The target was dephospho-CoA kinase from Bacilli.

Target sequence: MKLGLKRDEVRLVQYLPEWRAEFARVKEEILSETGLGANRIEHIGSTSIVGIKAKPIIDIVVGVDDFRRVTEELFTAFRNIGFLRLRVERPEEIVLAKFTDDTYEVKTHFIHLTNYKGELWEDLIFFRDYLNQHPHVKAAYEKLKCDYTAQSSTGITQYTNHKEAFVKDIYAKRKSS

Starting minibinder sequence: MAARRLSFEEFVDAWEVKSGVPDGDGEAAAARRRRYHRRHRDELLAAFREHLAGKPFNPEFMDPSF

Folding the sequences together gives this model.
């Protein structure tokens, strides 16, 4: 199994069952180092959607009571298992990444640290579960991603609009249930 | 709203955030950031020239998971 993307690299690879095993391995590291409950750590993103091409990066959501109030102790725990906090500022999450080495050229995993059962948590879990339960929706999402990567550079605004519309439509289904 | 033109120093900082360079304080972290800049000097300067030419620069880190 080969994980990782460089900055600005967009590459899709065939689904690998090993992605689920890699998530499980990292989840055990998080549990051991942080003492968080198992229900607060979930596999998300394209590698959690069975059978479709994905960017070879493992995305993990970690839910805490208030992500804005986490202490340095938690960040030290993540650092001990190779996750470094990124400088990016997001309204609903803190982002951490794991790298192949200390050059920071290649990212292999992301942790999305957010409020447990908050809006972002619920949306990320729902997106995964909905696509895994609806094969036609899953196939449409894969086609959208593959079509963009085949067209390359100058369509990024158009692609971003269509992808965002797709994702927002899925999130809207959660709220209309 | 028209995007404001950044100084070189402001651009380098925004570019670091977008590149996903790890956060950190102290001299060791600063030295790692300087090494990263040197390795990517040509890309950074090319991106800055495009910014000055009016090409949009989104400073936000893009989540690669979707």
């Amino acid at each position: 199994m080969k994980l990782g993307l460089k900055r600005d690299e967009v590459r899709l690879v065939q689904y690998l069952p090993e992605w689920r095993a890699e998530f499980a391995r990292v989840k055990e590291e998080i549990l051991s180092e942080t003492g968080l409950g198992a229900n607060r750590i979930e596999h998300i993103g394209s590698t959690s959607i069975v059978g479709i091409k994905a960017k070879p990066i493992i995305d993990i959501v970690v839910g805490v009571d208030d992500f804005r109030r986490v202490t340095e102790e938690l960040f030290t725990a993540f650092r001990n298992i190779g996750f470094l906090r990124l400088r990016v500022e997001r309204p609903e999450e803190i982002v951490l990444a794991k790298f192949t080495d200390d050059t920071y050229e290649v990212k292999t995993h992301f942790i999305h640290l957010t409020n447990y059962k908050g809006e972002l948590w619920e949306d990320l879990i729902f997106f995964r579960d909905y696509l895994n339960q609806h094969p036609h929706v899953k196939a449409a999402y894969e086609k959208l991603k593959c079509d963009y990567t085949a067209q390359s550079s100058t369509g990024i605004t158009q692609y971003t609009n269509h992808k965002e519309a797709f994702v927002k439509d899925i999130y809207a289904k959660r709220k209309s249930s | 709203m028209a995007a404001r033109r950044l100084s070189f120093e402001e651009f380098v900082d925004a570019w670091e955030v977008k590149s996903g360079v790890p956060d950190g304080d102290g001299e060791a972290a600063a030295a790692r950031r300087r090494r990263y800049h040197r390795r990517h000097r040509d890309e950074l300067l090319a991106a800055f020239r495009e910014h000055l030419a009016g090409k949009p620069f989104n400073p936000e880190f893009m989540d690669p998971s979707f």

All structures and effects on binding were computational predictions, not measurements.

## Variant 1: E43K and F61I

Together, E43K in the binder's second helix and F61I in its C-terminal loop made a poorer predicted binder. E43 had formed a salt bridge with target R7, while F61 had rested against target L86, V88 and F110. The variant could not be placed reliably on the target. Charge repulsion, loss of aromatic packing or both may have been responsible.

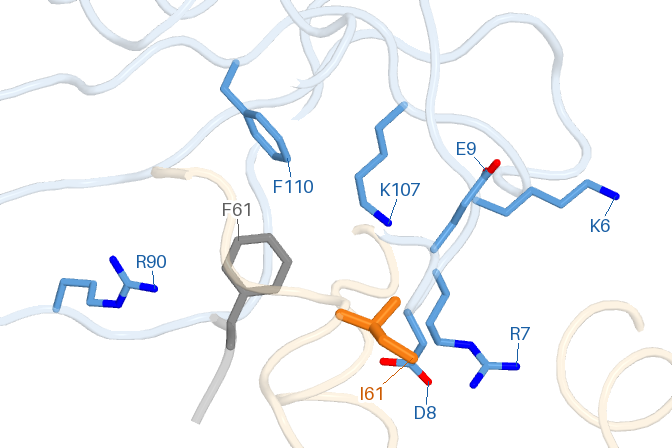
F61I overlaid on the parent's pose near target R90, K107 and F110, with the old side chain gray, the new one orange and target residues blue. Dashes in these pictures mark polar contacts in a single prediction; the text goes by what most predictions agree on, which may be fewer bonds.

## Variant 2: P22W

Predicted affinity decreased with P22W, in the loop following the first helix. The proline had nestled against target L84, F99 and Y104, and with tryptophan no dependable binding mode emerged. This hydrophobic patch may suit a compact ring, or the loop may need proline's rigidity.

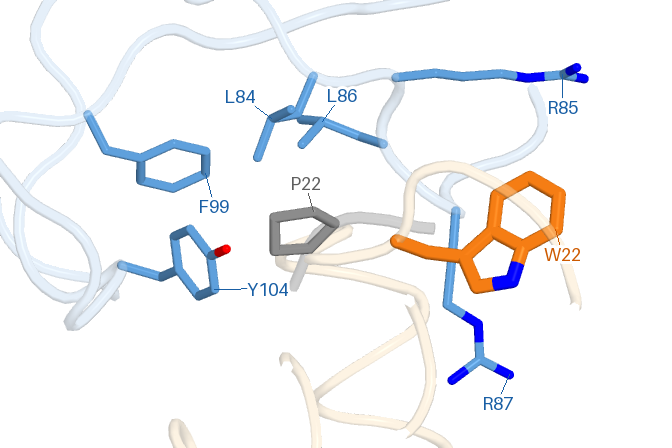
P22W beside target L84, F99 and Y104.

## Variant 3: V17A

V17A, in the first helix, brought a predicted loss. Valine had packed against target R87 and V88, and the variant's position on the target was uncertain. Alanine, two methyl groups smaller, probably could not cover the same surface.

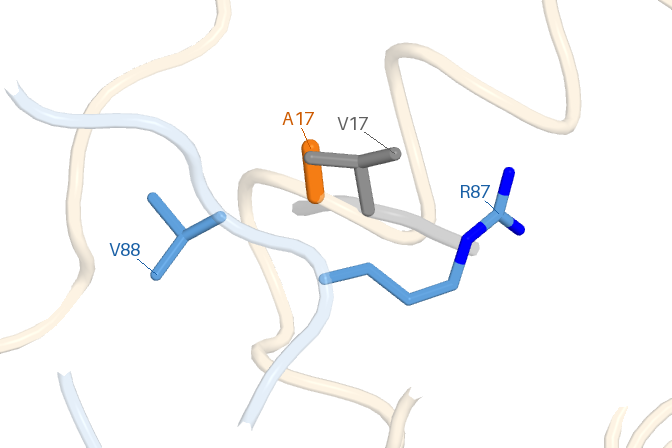
V17A next to target R87 and V88.

## Variant 4: E16D and R32G

With E16D in the first helix and R32G in the second, the modelled interface improved. The shorter acid kept the salt bridge to target R87, whereas glycine gave up arginine's hydrogen bond and packing with target Y104. Nearby, binder V21 gained packing and binder D23 a salt bridge with target R87, and the backbone of binder G20 hydrogen-bonded to target K107. A better-seated loop may have outweighed the losses, though neither substitution could be credited alone. This variant became the parent.

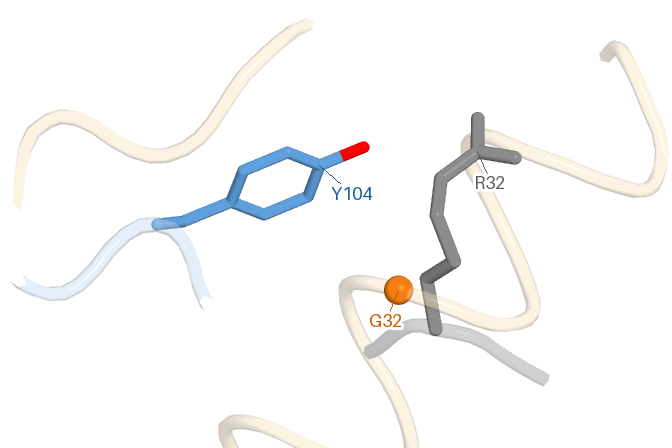
R32G alongside target Y104.

## Variant 5: A29I

A29I, in the second helix, produced a large predicted gain and was carried forward. Alanine had only grazed target Y104, and isoleucine made just marginal contact with target L84 and Y104. A larger hydrophobic group plausibly suited the edge of this patch, but such light contacts did not explain the size of the effect.

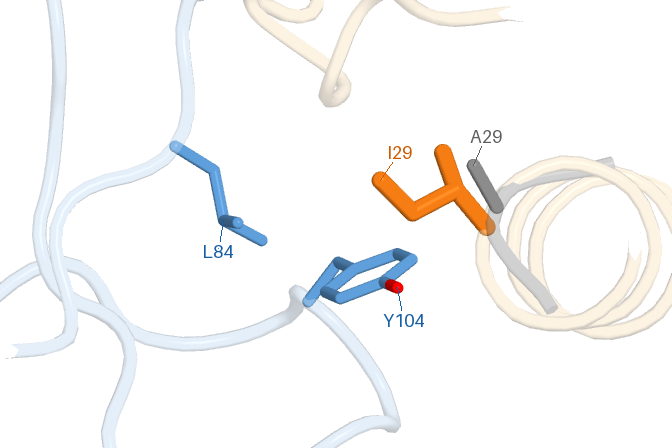
A29I near target L84 and Y104.

## Variant 6: R33Y

Predicted affinity decreased sharply with R33Y in the second helix. Arginine had lain against target R87 despite their like charges, and tyrosine kept that packing while adding a hydrogen bond. However, target R87 lost its packing with binder V17 and its salt bridge with binder D23. A locally attractive exchange may thus have disturbed the surrounding network.

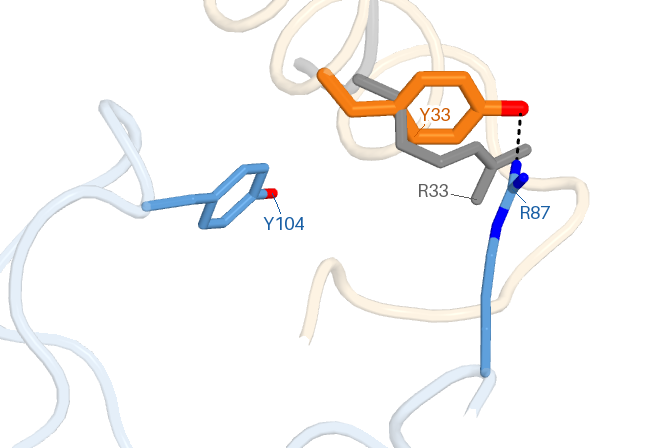
R33Y with target R87 and Y104.

## Variant 7: D13R and S19N

The first-helix pair D13R and S19N gave a better predicted binder. Position 13 traded a salt bridge with target R87 for packing against it, which arginines can do through their flat guanidinium groups despite repulsion. N19 kept serine's hydrogen bonds to target R7 and K107 and added packing against that arginine. Binder D16 also gained packing with target R87. The extra contact may explain the result, but the substitutions were not separated. Both joined the parent.

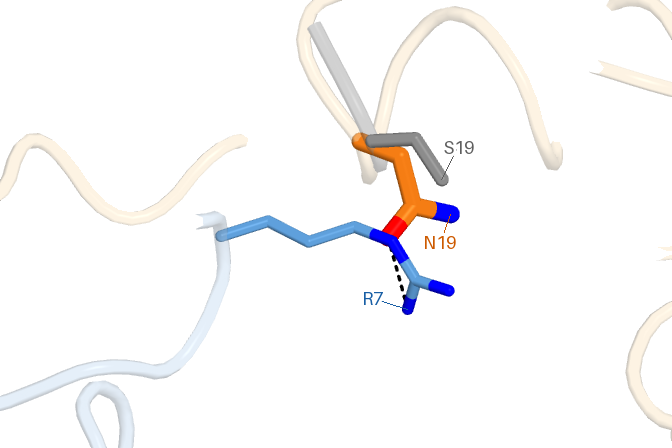
S19N beside target R7.

## Variant 8: R13Q and D16W

The modelled interface deteriorated greatly when R13Q was combined with D16W. Glutamine hydrogen-bonded to target R87 in place of arginine's packing. Tryptophan still touched that target residue but could not reproduce aspartate's salt bridge. Losing the acid at position 16 was a plausible cause, although the added bulk or the change at position 13 could also have contributed.

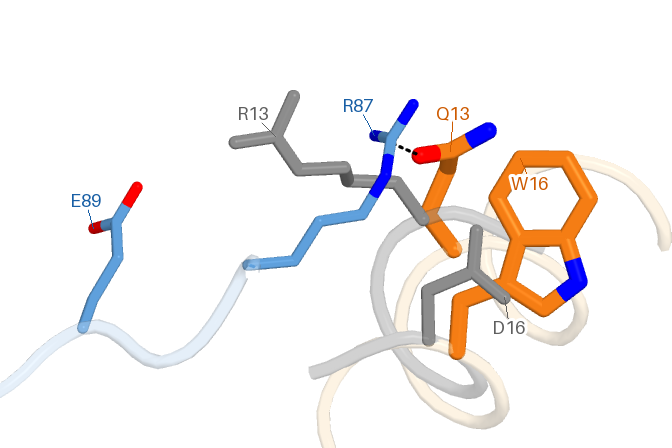
R13Q and D16W near target R87 and E89.

## Variant 9: P64N

P64N, in the C-terminal loop, left predicted affinity essentially unchanged and was not kept. Proline had contacted target K55, I57 and F110, whereas asparagine merely brushed the lysine. New packing of binder F61 with target L86, and of binder F66 with target V167, may have compensated.

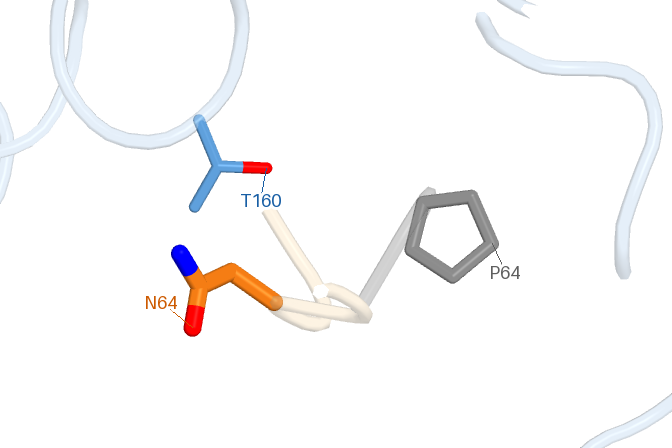
P64N near target T160, with the parent overlaid on the variant's pose.

## Variant 10: V21D and S65Y

Two loop substitutions, V21D and S65Y, led to a large predicted loss. D21 retained the backbone hydrogen bond to target R87 and added a salt bridge, but binder R13 and D16 stopped packing against that arginine. Y65 exchanged serine's hydrogen bonds with target S46 and D59 for packing against target H112 and L124. Disruption at either site could have outweighed the new contacts.

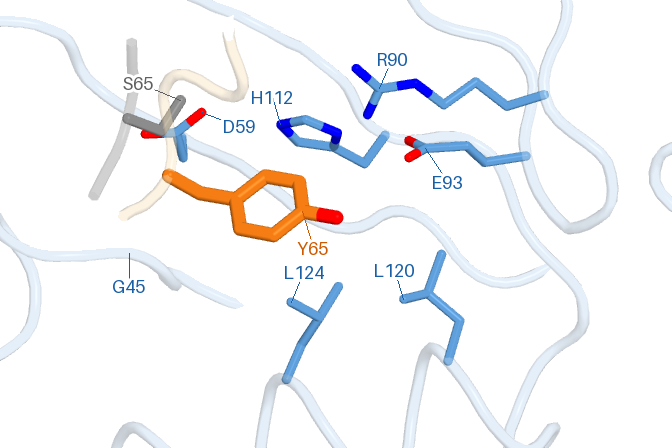
S65Y among target D59, H112 and L124.

## Variant 11: R13Y and D63P

With R13Y and D63P, the modelled interface held about level, so the parent stayed. Tyrosine kept the packing with target R87 without the repulsion and hydrogen-bonded to target E89. In the C-terminal loop, proline removed an acid from beside target D59, but also a salt bridge to target R90 and a hydrogen bond to target H112. Gains and losses may have cancelled.

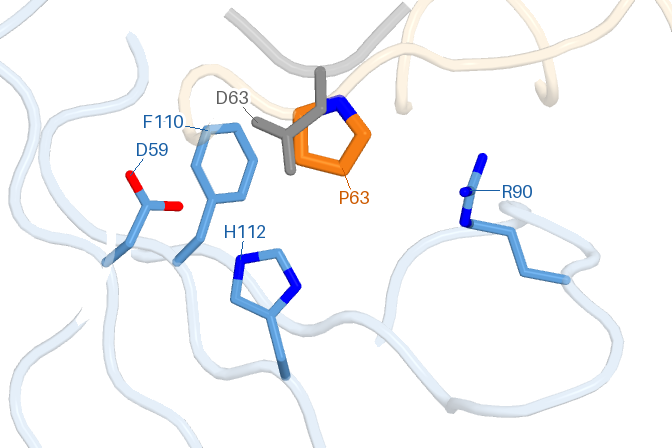
D63P with target D59, R90, F110 and H112.

## Variant 12: P22A and D23L

The adjacent loop substitutions P22A and D23L made a far poorer predicted binder. In the parent, P22 had covered target L84, F99 and Y104, while D23 had paired backbones with target R85 and formed a salt bridge with target R87. No trustworthy arrangement was found for the variant. Removing the ring and the charge together may have unseated the loop.

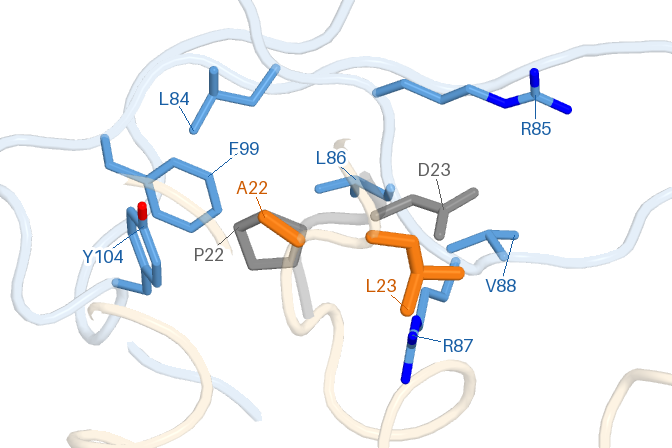
P22A and D23L overlaid on the parent's pose near target L84, R85, R87, F99 and Y104.

## Variant 13: G20D

G20D, just after the first helix, decreased predicted affinity. Glycine had hydrogen-bonded to target K107 through its backbone. Aspartate instead formed a salt bridge with that lysine and touched target L86. Meanwhile, binder N19 lost its backbone bond to target K107, and binder F61 lost contact with target R90 and F110. Making room for a side chain probably displaced these neighbours.

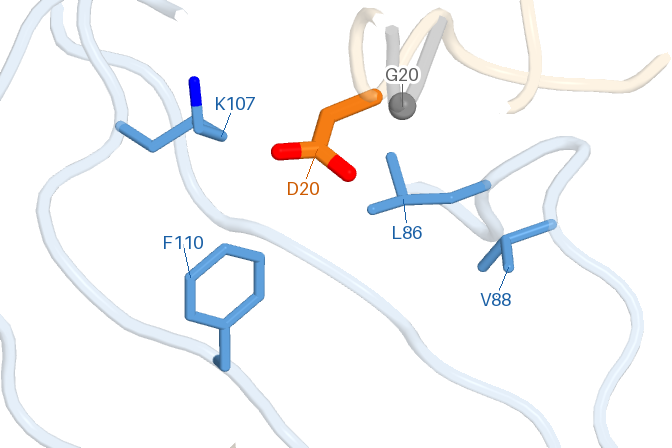
G20D amid target L86, V88, K107 and F110.

## Variant 14: V17I and R33E

Combining V17I with R33E resulted in a predicted loss. Valine had contacted target R87, V88 and E89, but the larger isoleucine reached only the arginine. E33 formed a salt bridge with target R87 while binder D23 lost its own, as had happened with R33Y. Competition for that arginine was one possible explanation, and a poorer fit at position 17 another.

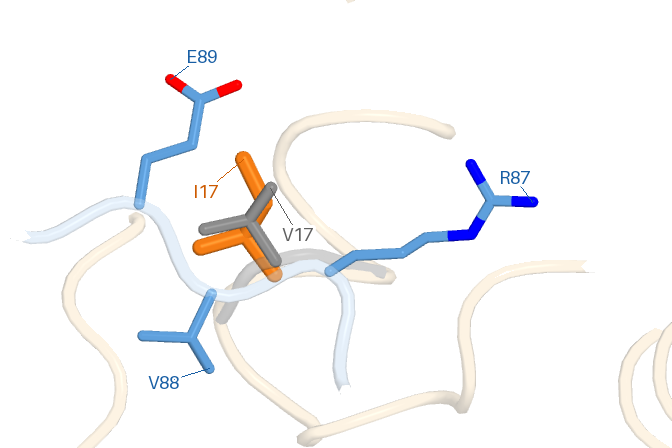
V17I beside target R87, V88 and E89.

## Variant 15: Y36F and M62R

Y36F in the second helix and M62R in the C-terminal loop yielded a comparable predicted binder, and neither was retained. Phenylalanine still lay against target Y104 and E105, with packing replacing the hydrogen bond to target R7. Arginine preserved methionine's contacts with target I156, T157 and T160, adding a hydrogen bond to target N161 and a salt bridge to target E164. These additions may have offset the lost hydroxyl, or both changes may have mattered little.

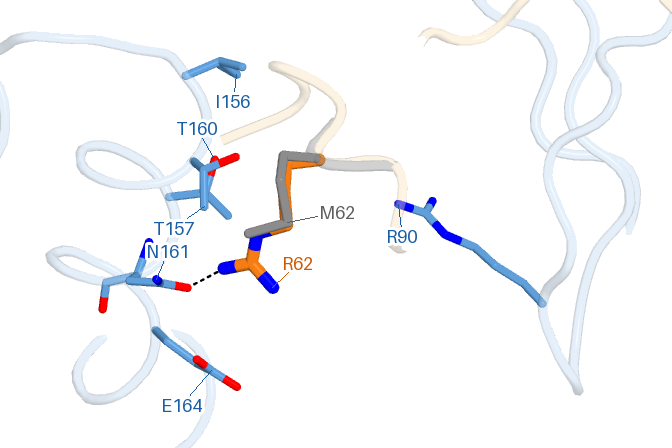
M62R near target I156, T157, T160, N161 and E164.

## The final design and the target's preferences

Variant 7 was the best overall. Carrying D13R, E16D, S19N, A29I and R32G, it was a far better predicted binder than the starting design.

Final sequence: MAARRLSFEEFVRAWDVKNGVPDGDGEAIAAGRRRYHRRHRDELLAAFREHLAGKPFNPEFMDPSF

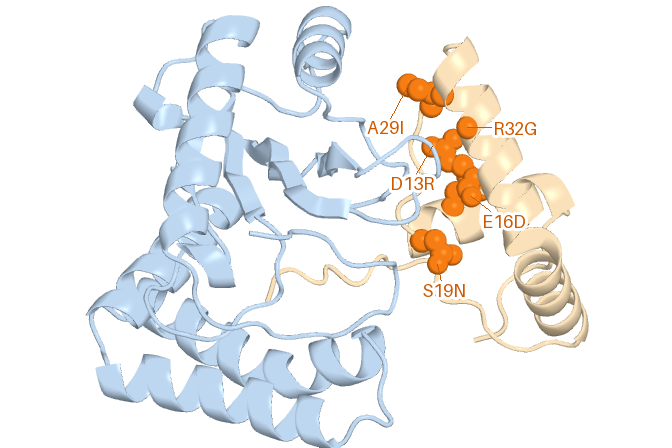
The final complex, with the target pale blue, the binder pale orange and side chains that differ from the start as orange spheres.

The predictions favored surrounding target R87 with acids at binder positions 16 and 23, valines at 17 and 21, and arginine at 33. At the patch formed by target L84, F99 and Y104, they favored proline at binder position 22 and isoleucine at 29, the only substitution to give a predicted gain alone. Beside target K107, glycine was preferred to aspartate at binder position 20.

Binder N19, Y36, H40 and E43 supplied polar partners for target R7, and binder F61 gave aromatic packing against target V88 and F110, though none was tested singly. Binder positions 13, 36 and 62 to 64 tolerated some change, mostly in paired substitutions.

The predictions disfavored tryptophan at binder position 22, alanine at 17 and variants that removed the acid at 16, 23 or 43. They also argued against adding a salt bridge or hydrogen bond to target R87 or K107 at the expense of the contacts already there.